# Fitting a minibinder to a loop-rich site on a molybdopterin-dependent oxidoreductase

How do you grip a surface made mostly of loops? This site, on a molybdopterin-dependent oxidoreductase from Actinomycetota, mixes tryptophan, proline and leucine side chains with nearby arginines and exposed backbone. A binder has to accommodate greasy and polar groups side by side. All structures and binding outcomes here are computed from models of the complex, not measured.

Target sequence: MPVTQWLFDPVLQIDAQAWRLRLPTRTLDLDELAALPQTTVRAVIDCTGGWWAEQVWSGVRLADLGLPASASVDVVSATGYRRRLPASDAATVLLATHAGGTPLADGHGGPVRLVVPGRRGFWWVKWVVAVEETDEPWWLQPPLPLQ

Starting 94-residue binder: QKKSKLEFLKELLEDSKDEFYGDHFIFKSFDNDDGHSLEFDFYFKDGKEYKKYHIKIFKKDDEYEIEVSGDDDDDGDEFVNIFVKQMLKFLDKL

Here is the predicted structure of the unmutated complex.
Amino acid sequence: MPVTQWLFDPVLQIDAQAWRLRLPTRTLDLDELAALPQTTVRAVIDCTGGWWAEQVWSGVRLADLGLPASASVDVVSATGYRRRLPASDAATVLLATHAGGTPLADGHGGPVRLVVPGRRGFWWVKWVVAVEETDEPWWLQPPLPLQ
Amino acid sequence: QKKSKLEFLKELLEDSKDEFYGDHFIFKSFDNDDGHSLEFDFYFKDGKEYKKYHIKIFKKDDEYEIEVSGDDDDDGDEFVNIFVKQMLKFLDKL
Repeated sequence: MPVTQWLFDPVLQIDAQAWRLRLPTRTLDLDELAALPQTTVRAVIDCTGGWWAEQVWSGVRLADLGLPASASVDVVSATGYRRRLPASDAATVLLATHAGGTPLADGHGGPVRLVVPGRRGFWWVKWVVAVEETDEPWWLQPPLPLQ
Repeated sequence: QKKSKLEFLKELLEDSKDEFYGDHFIFKSFDNDDGHSLEFDFYFKDGKEYKKYHIKIFKKDDEYEIEVSGDDDDDGDEFVNIFVKQMLKFLDKL
């Protein structure tokens, strides 16, 4: 069984109409997120236990959120789980709303999850509700996926 | 048979070593794993140099303790404190 079974949390069911994304200067709903430039990326999600799948992901790059300064960002889940990304990742990392052309299901982190090509699955924050800027170095965070 | 929290932490570290830590933070292998304690080095990148920290996790009087030794680097010390706090919080949860 994968590592995540000891960090077992129930799958969140987020009401898409109530969902909001908090940014440094504004808050977005899903319609406003969909109005931003959309990017499609083919990337492999690496599931714990050696299971993996290639998928086509669609959403908004961090670079396209209109963040005020180029800095490290904390991407925050509704669960309180977070990952900090360096500013250099902004052009390649997505806030994804779709996988394989289909809106993300709750179990896949819907309505919005992080897609981080080239990094292990625990970087791919599920149920995203905030992107916060930080002056802290990106590596100054708990290194293990323990919350 | 149930897996101990220490065994779970060991597996998590091994699973993470080449992907999770990248070039900035390196774990290679355990120096000691006797089922009751874990002991390992990790390296923290400071500019172009790596600072070495040694971690020893063991149980004393029914509580886990973590000892840290190694290089003296302001940024590395701050990181290792976060790392140690994360591990202790996990090990001491019910």

At the start, the binder's first helix lies against target Arg120, Phe122 and Pro143 through Leu146. Its second helix follows the target from Trp139 to Leu146, and its strands meet Trp139. Each trial is made from, and compared with, the best design so far, called the baseline.

## Trial 1: Q86M

Q86M is predicted to be a large regression from the baseline. Binder Gln86, in the second helix, rests against target Pro142, Leu144 and Leu146 and hydrogen-bonds to the Leu144 backbone. With methionine, no reliable binding arrangement emerges. Methionine is similar in length but has no side-chain hydrogen-bond donor, so losing that bond is a plausible cause.

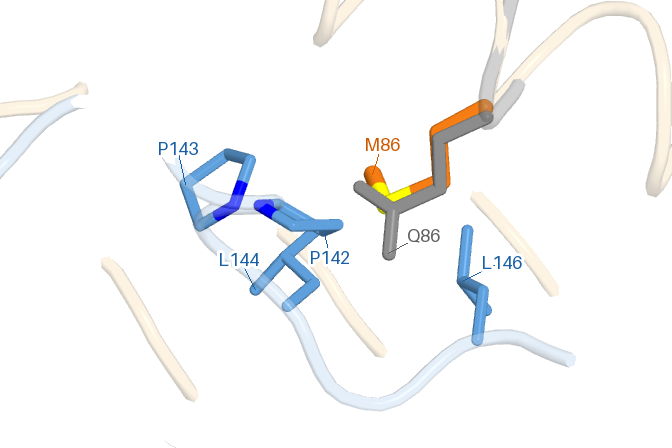
Q86M beside target Pro142, Pro143, Leu144 and Leu146, with the old side chain gray, the new one orange and target residues blue. Here and below, any dashes link polar atoms that lie close in one sampled model; the description keeps to bonds found in a majority of the models.

## Trial 2: F8T/L12F/S16T

Once F8T/L12F/S16T is introduced, binding is expected to decrease. All three mutations sit in the binder's first helix. Thr8 gives up phenylalanine's contact with target Trp6, and Thr16 finds no lasting partner. Phe12 keeps target Leu144 and Pro145 and reaches Val3 and Trp6, but leaves Leu146.

Binder Leu13 and Phe83 also lose target Leu144, although binder Phe25 gains Trp139. Looser packing around the target's leucines may explain the drop, but no single mutation can be blamed.

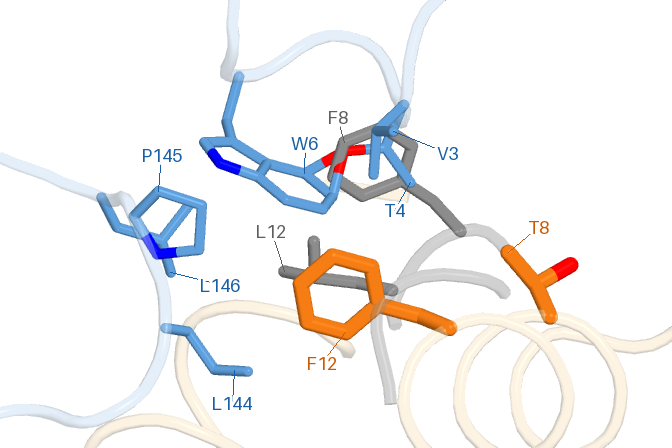
L12F and F8T with target Val3, Trp6, Leu144, Pro145 and Leu146.

## Trial 3: Q86W

With Q86W in place, predicted binding falls. Binder Trp86 keeps glutamine's contacts, including the hydrogen bond to the target Leu144 backbone, and adds Pro143. However, the binder shifts. Its Glu19 and Tyr21 make new contacts, while its Leu12, Leu13 and Phe79 lose target Leu146, Leu144 and Pro143, respectively.

The indole NH can donate a hydrogen bond, which may be why tryptophan fares less badly than methionine. Its bulk probably forces the shift.

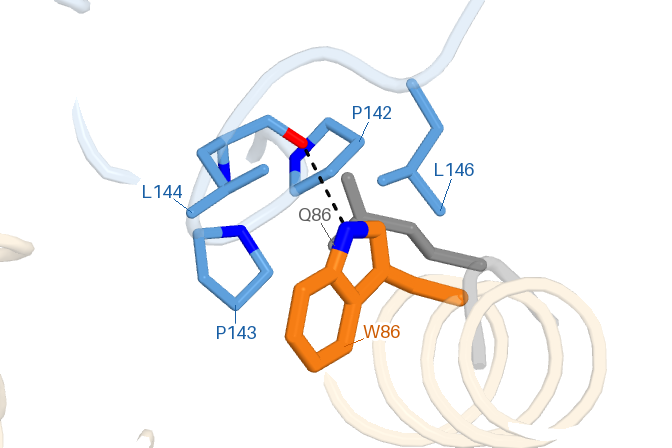
Q86W with target Pro142, Pro143, Leu144 and Leu146.

## Trial 4: F90P

F90P comes out as a large predicted step down from the baseline. Binder Phe90 covers target Leu146 from late in the second helix, and the proline variant cannot be placed with confidence. Proline removes both the aromatic ring and a backbone NH, so lost packing and a distorted helix could each contribute.

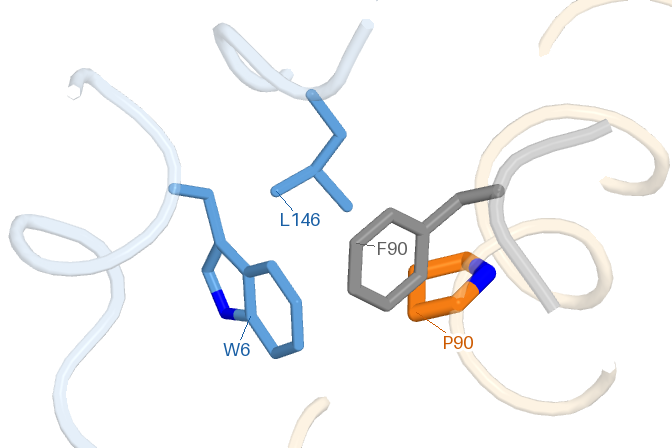
F90P with target Trp6 and Leu146.

## Trial 5: E19Y

For the E19Y variant, binding is expected to stay level with the baseline. Binder Glu19, in the first helix, lies against target Arg120, whereas tyrosine makes no persistent contact. An acid beside an arginine looks useful, but this contact apparently contributes little in the starting design, which remains the baseline.

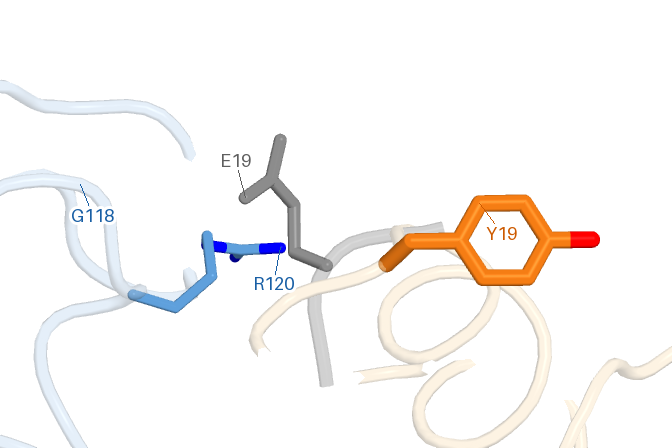
E19Y with target Gly118 and Arg120.

## Trial 6: F8M/F20M/F44W

With F8M/F20M/F44W in place, modelled binding drops. In the binder's first helix, Met8 loses target Trp6. Phe20 spans target Phe122, Pro143 and Leu144, but Met20 keeps only Leu144. On the third strand, Trp44 still meets target Trp139.

Binder His24 loses its hydrogen bond to Trp139 while picking up Trp138, and binder Tyr21 gains a bond to the target Gln141 backbone. Flexible methionines may cover this surface less well than flat rings, though the three effects cannot be separated.

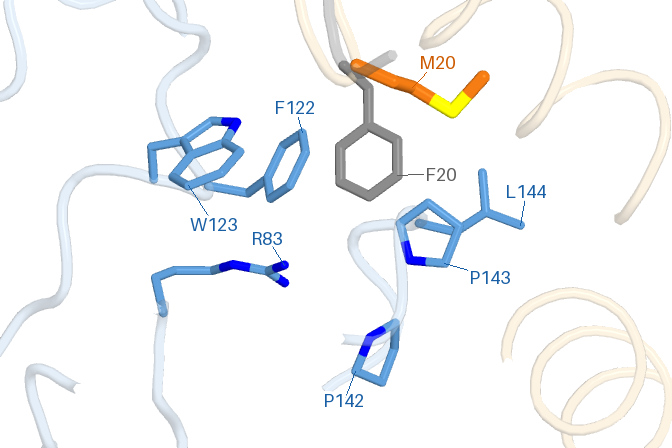
F20M with target Phe122, Trp123, Pro142, Pro143 and Leu144.

## Trial 7: S16V

S16V is a predicted improvement on the baseline. Binder Ser16, in the first helix, only grazes target Leu144, while valine settles against target Phe122. A small nonpolar branch probably suits that ring better than a hydroxyl does. Threonine has a similar shape but is polar, and made no stable contact in trial 2, albeit alongside other mutations. S16V is carried forward as the new baseline.

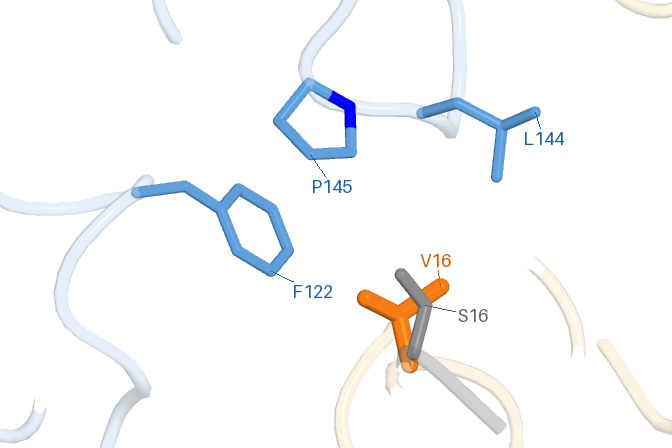
S16V with target Phe122, Leu144 and Pro145.

## Trial 8: V16A/E19R/F44L

Once V16A/E19R/F44L is made, binding is expected to decrease sharply. Binder Ala16 no longer reaches target Phe122. In this baseline, binder Glu19 touches target Arg119, Arg120 and Phe122 and hydrogen-bonds to the Arg120 backbone; Arg19 merely brushes Gly118. Binder Leu44 stays on target Trp139.

Binder Asp15 also loses its backbone hydrogen bond with Arg120, and binder Asp75 loses Trp139. Shortening the valine and placing a positive charge near the target's arginines are both plausible costs, but neither is tested alone.

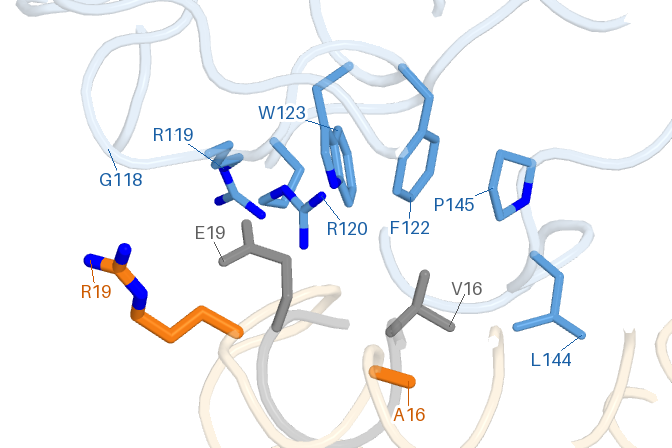
E19R and V16A with target Gly118, Arg119, Arg120 and Phe122.

## Trial 9: F8A/F44M/F79L

With F8A/F44M/F79L in place, predicted binding weakens. Binder Ala8 loses target Val3 and Trp6, and Met44 loses Trp139. In the second helix, Leu79 retains target Trp139 and Pro143 and adds Leu140. Binder Leu12 and Phe25 gain target Trp6 and Pro143, respectively, yet this does not appear to offset the combined removal of three aromatic rings.

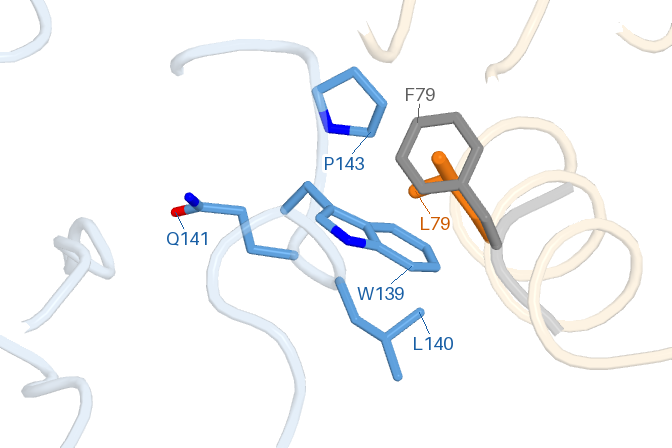
F79L with target Trp139, Leu140, Gln141 and Pro143.

## Trial 10: Q86F

Q86F marks a large predicted regression from the baseline. Binder Gln86 bonds to the target Leu144 backbone, and with phenylalanine the model finds no trustworthy placement. The variants here suggest a pattern: methionine and phenylalanine lack a side-chain donor and fare far worse, while tryptophan has one and loses less. Hydrophobicity alone seems insufficient, despite the greasy surroundings.

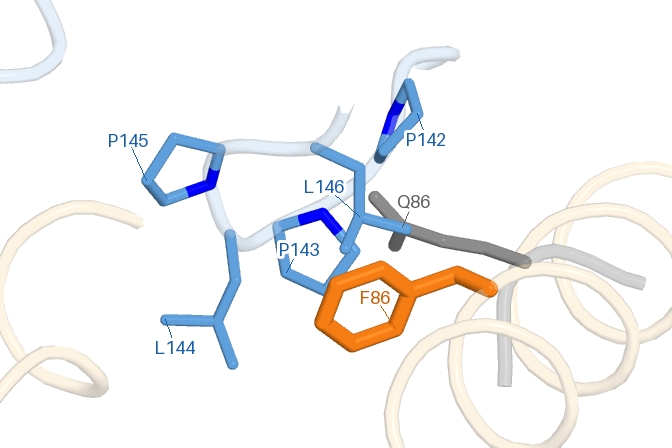
Q86F with target Pro142 through Leu146.

## Trial 11: E78K

With the E78K variant, binding is expected to match the baseline. Binder Glu78, in the second helix, leans on target Leu140 and sits near the like-charged Glu136. Lysine removes that pairing but hardly reaches Leu140 and forms no salt bridge. The effects may cancel, or both may be minor. The mutation is not kept.

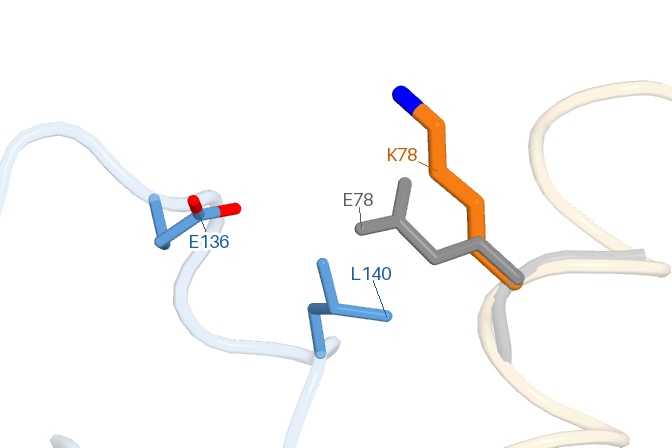
E78K with target Glu136 and Leu140.

## Trial 12: K2I/F8W/E78L

With K2I/F8W/E78L in place, computed binding stays level. Binder position 2, in a loop, has no regular target contact before or after. Trp8 loses target Val3 and Trp6, and Leu78 avoids the like charge of target Glu136 but only skims Leu140. Unless these effects offset each other, binder Phe8's contacts are dispensable, which cautions against blaming their loss for earlier drops.

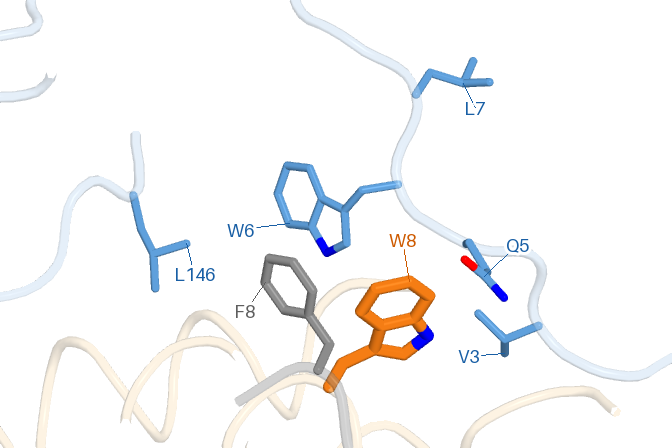
F8W with target Val3, Gln5, Trp6, Leu7 and Leu146.

## Trial 13: D23Q

D23Q brings essentially no predicted change from the baseline. Binder Asp23, in the loop before the first strand, makes no sustained target contact. The longer, neutral glutamine reaches target Trp138, but a new contact need not be a net gain. The baseline still carries only S16V.

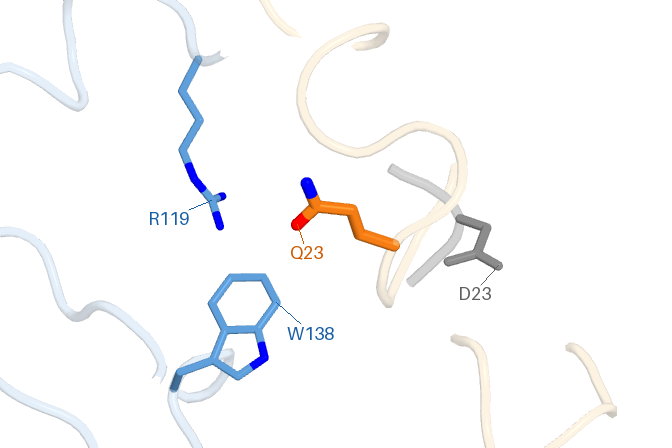
D23Q with target Arg119 and Trp138.

## Trial 14: D23Q/D33Y/E78K

Once D23Q/D33Y/E78K is introduced, binding is expected to increase. Binder Gln23 again meets target Trp138, and Lys78 again removes the like charge near target Glu136 while scarcely touching Leu140. Position 33, on the binder's second strand, has no consistent target contact as either aspartate or tyrosine.

D23Q and E78K are each neutral alone, so the gain could come from their combination, from an indirect effect of D33Y, or from both. The contacts do not settle it. All three join S16V in the baseline.

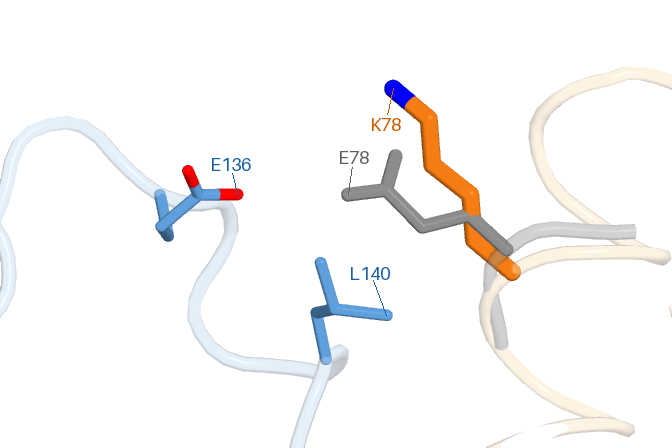
E78K with target Glu136 and Leu140.

## Trial 15: F44Q

With F44Q in place, predicted binding falls steeply. Binder Phe44 lies against target Trp139, which glutamine barely reaches. Binder Ile82 also loses target Gln141, although binder Lys78 gains Leu140. A polar amide is probably a poor substitute for the ring, whether against the tryptophan or in supporting the binder's own fold. The mutation is dropped.

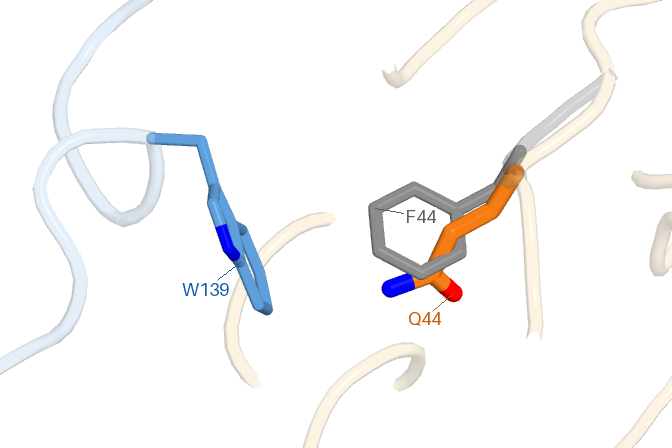
F44Q with target Trp139.

## The resulting design: S16V/D23Q/D33Y/E78K

The best design is the one from trial 14. It is predicted to bind far better than the start, and its interface is modelled with confidence.

Final sequence: QKKSKLEFLKELLEDVKDEFYGQHFIFKSFDNYDGHSLEFDFYFKDGKEYKKYHIKIFKKDDEYEIEVSGDDDDDGDKFVNIFVKQMLKFLDKL

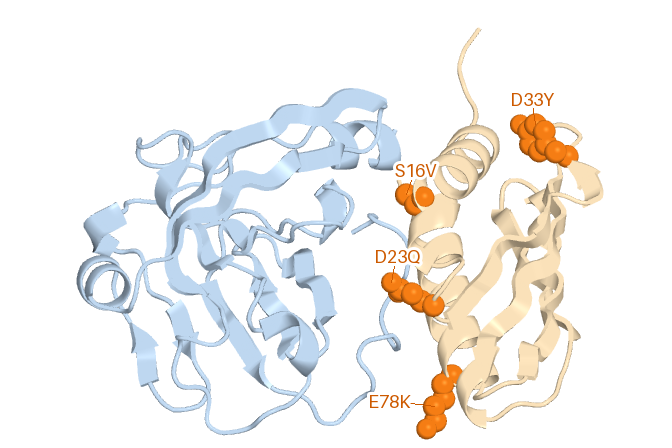
The whole final complex, with the target pale blue, the binder pale orange and side chains that differ from the start as orange spheres.

## What this target wants from a binder

The predictions favor nonpolar coverage of the target's Trp139 to Leu146 loop. Binder Phe44, His24, Asp75 and Phe79 gather around Trp139. Binder Phe20, Phe25, Ile82 and Phe83 cover the middle of the loop, and Leu12, Leu13 and Phe90 its far end. Single mutations support keeping Phe44 and Phe90, though they test only glutamine and proline as replacements.

Within that greasy patch, the models prefer a slim hydrogen-bond donor at binder position 86, with glutamine bonding to the target Leu144 backbone. At binder position 16, they favor valine against target Phe122. Nearby, binder Asp15 forms a salt bridge with target Arg120 in the final model, and Glu19 hydrogen-bonds to the Arg120 backbone and to Trp123, although tyrosine at 19 is tolerated in the starting design. Binder position 78 looks permissive, and Gln23, Tyr33 and Lys78 are favored only as a set.

The predictions argue against bulky or donor-free side chains at binder position 86, proline at 90 and a polar amide at 44. Less certainly, they also disfavor shrinking Val16, replacing Phe20 with methionine, or placing arginine at 19 beside the target's own arginines.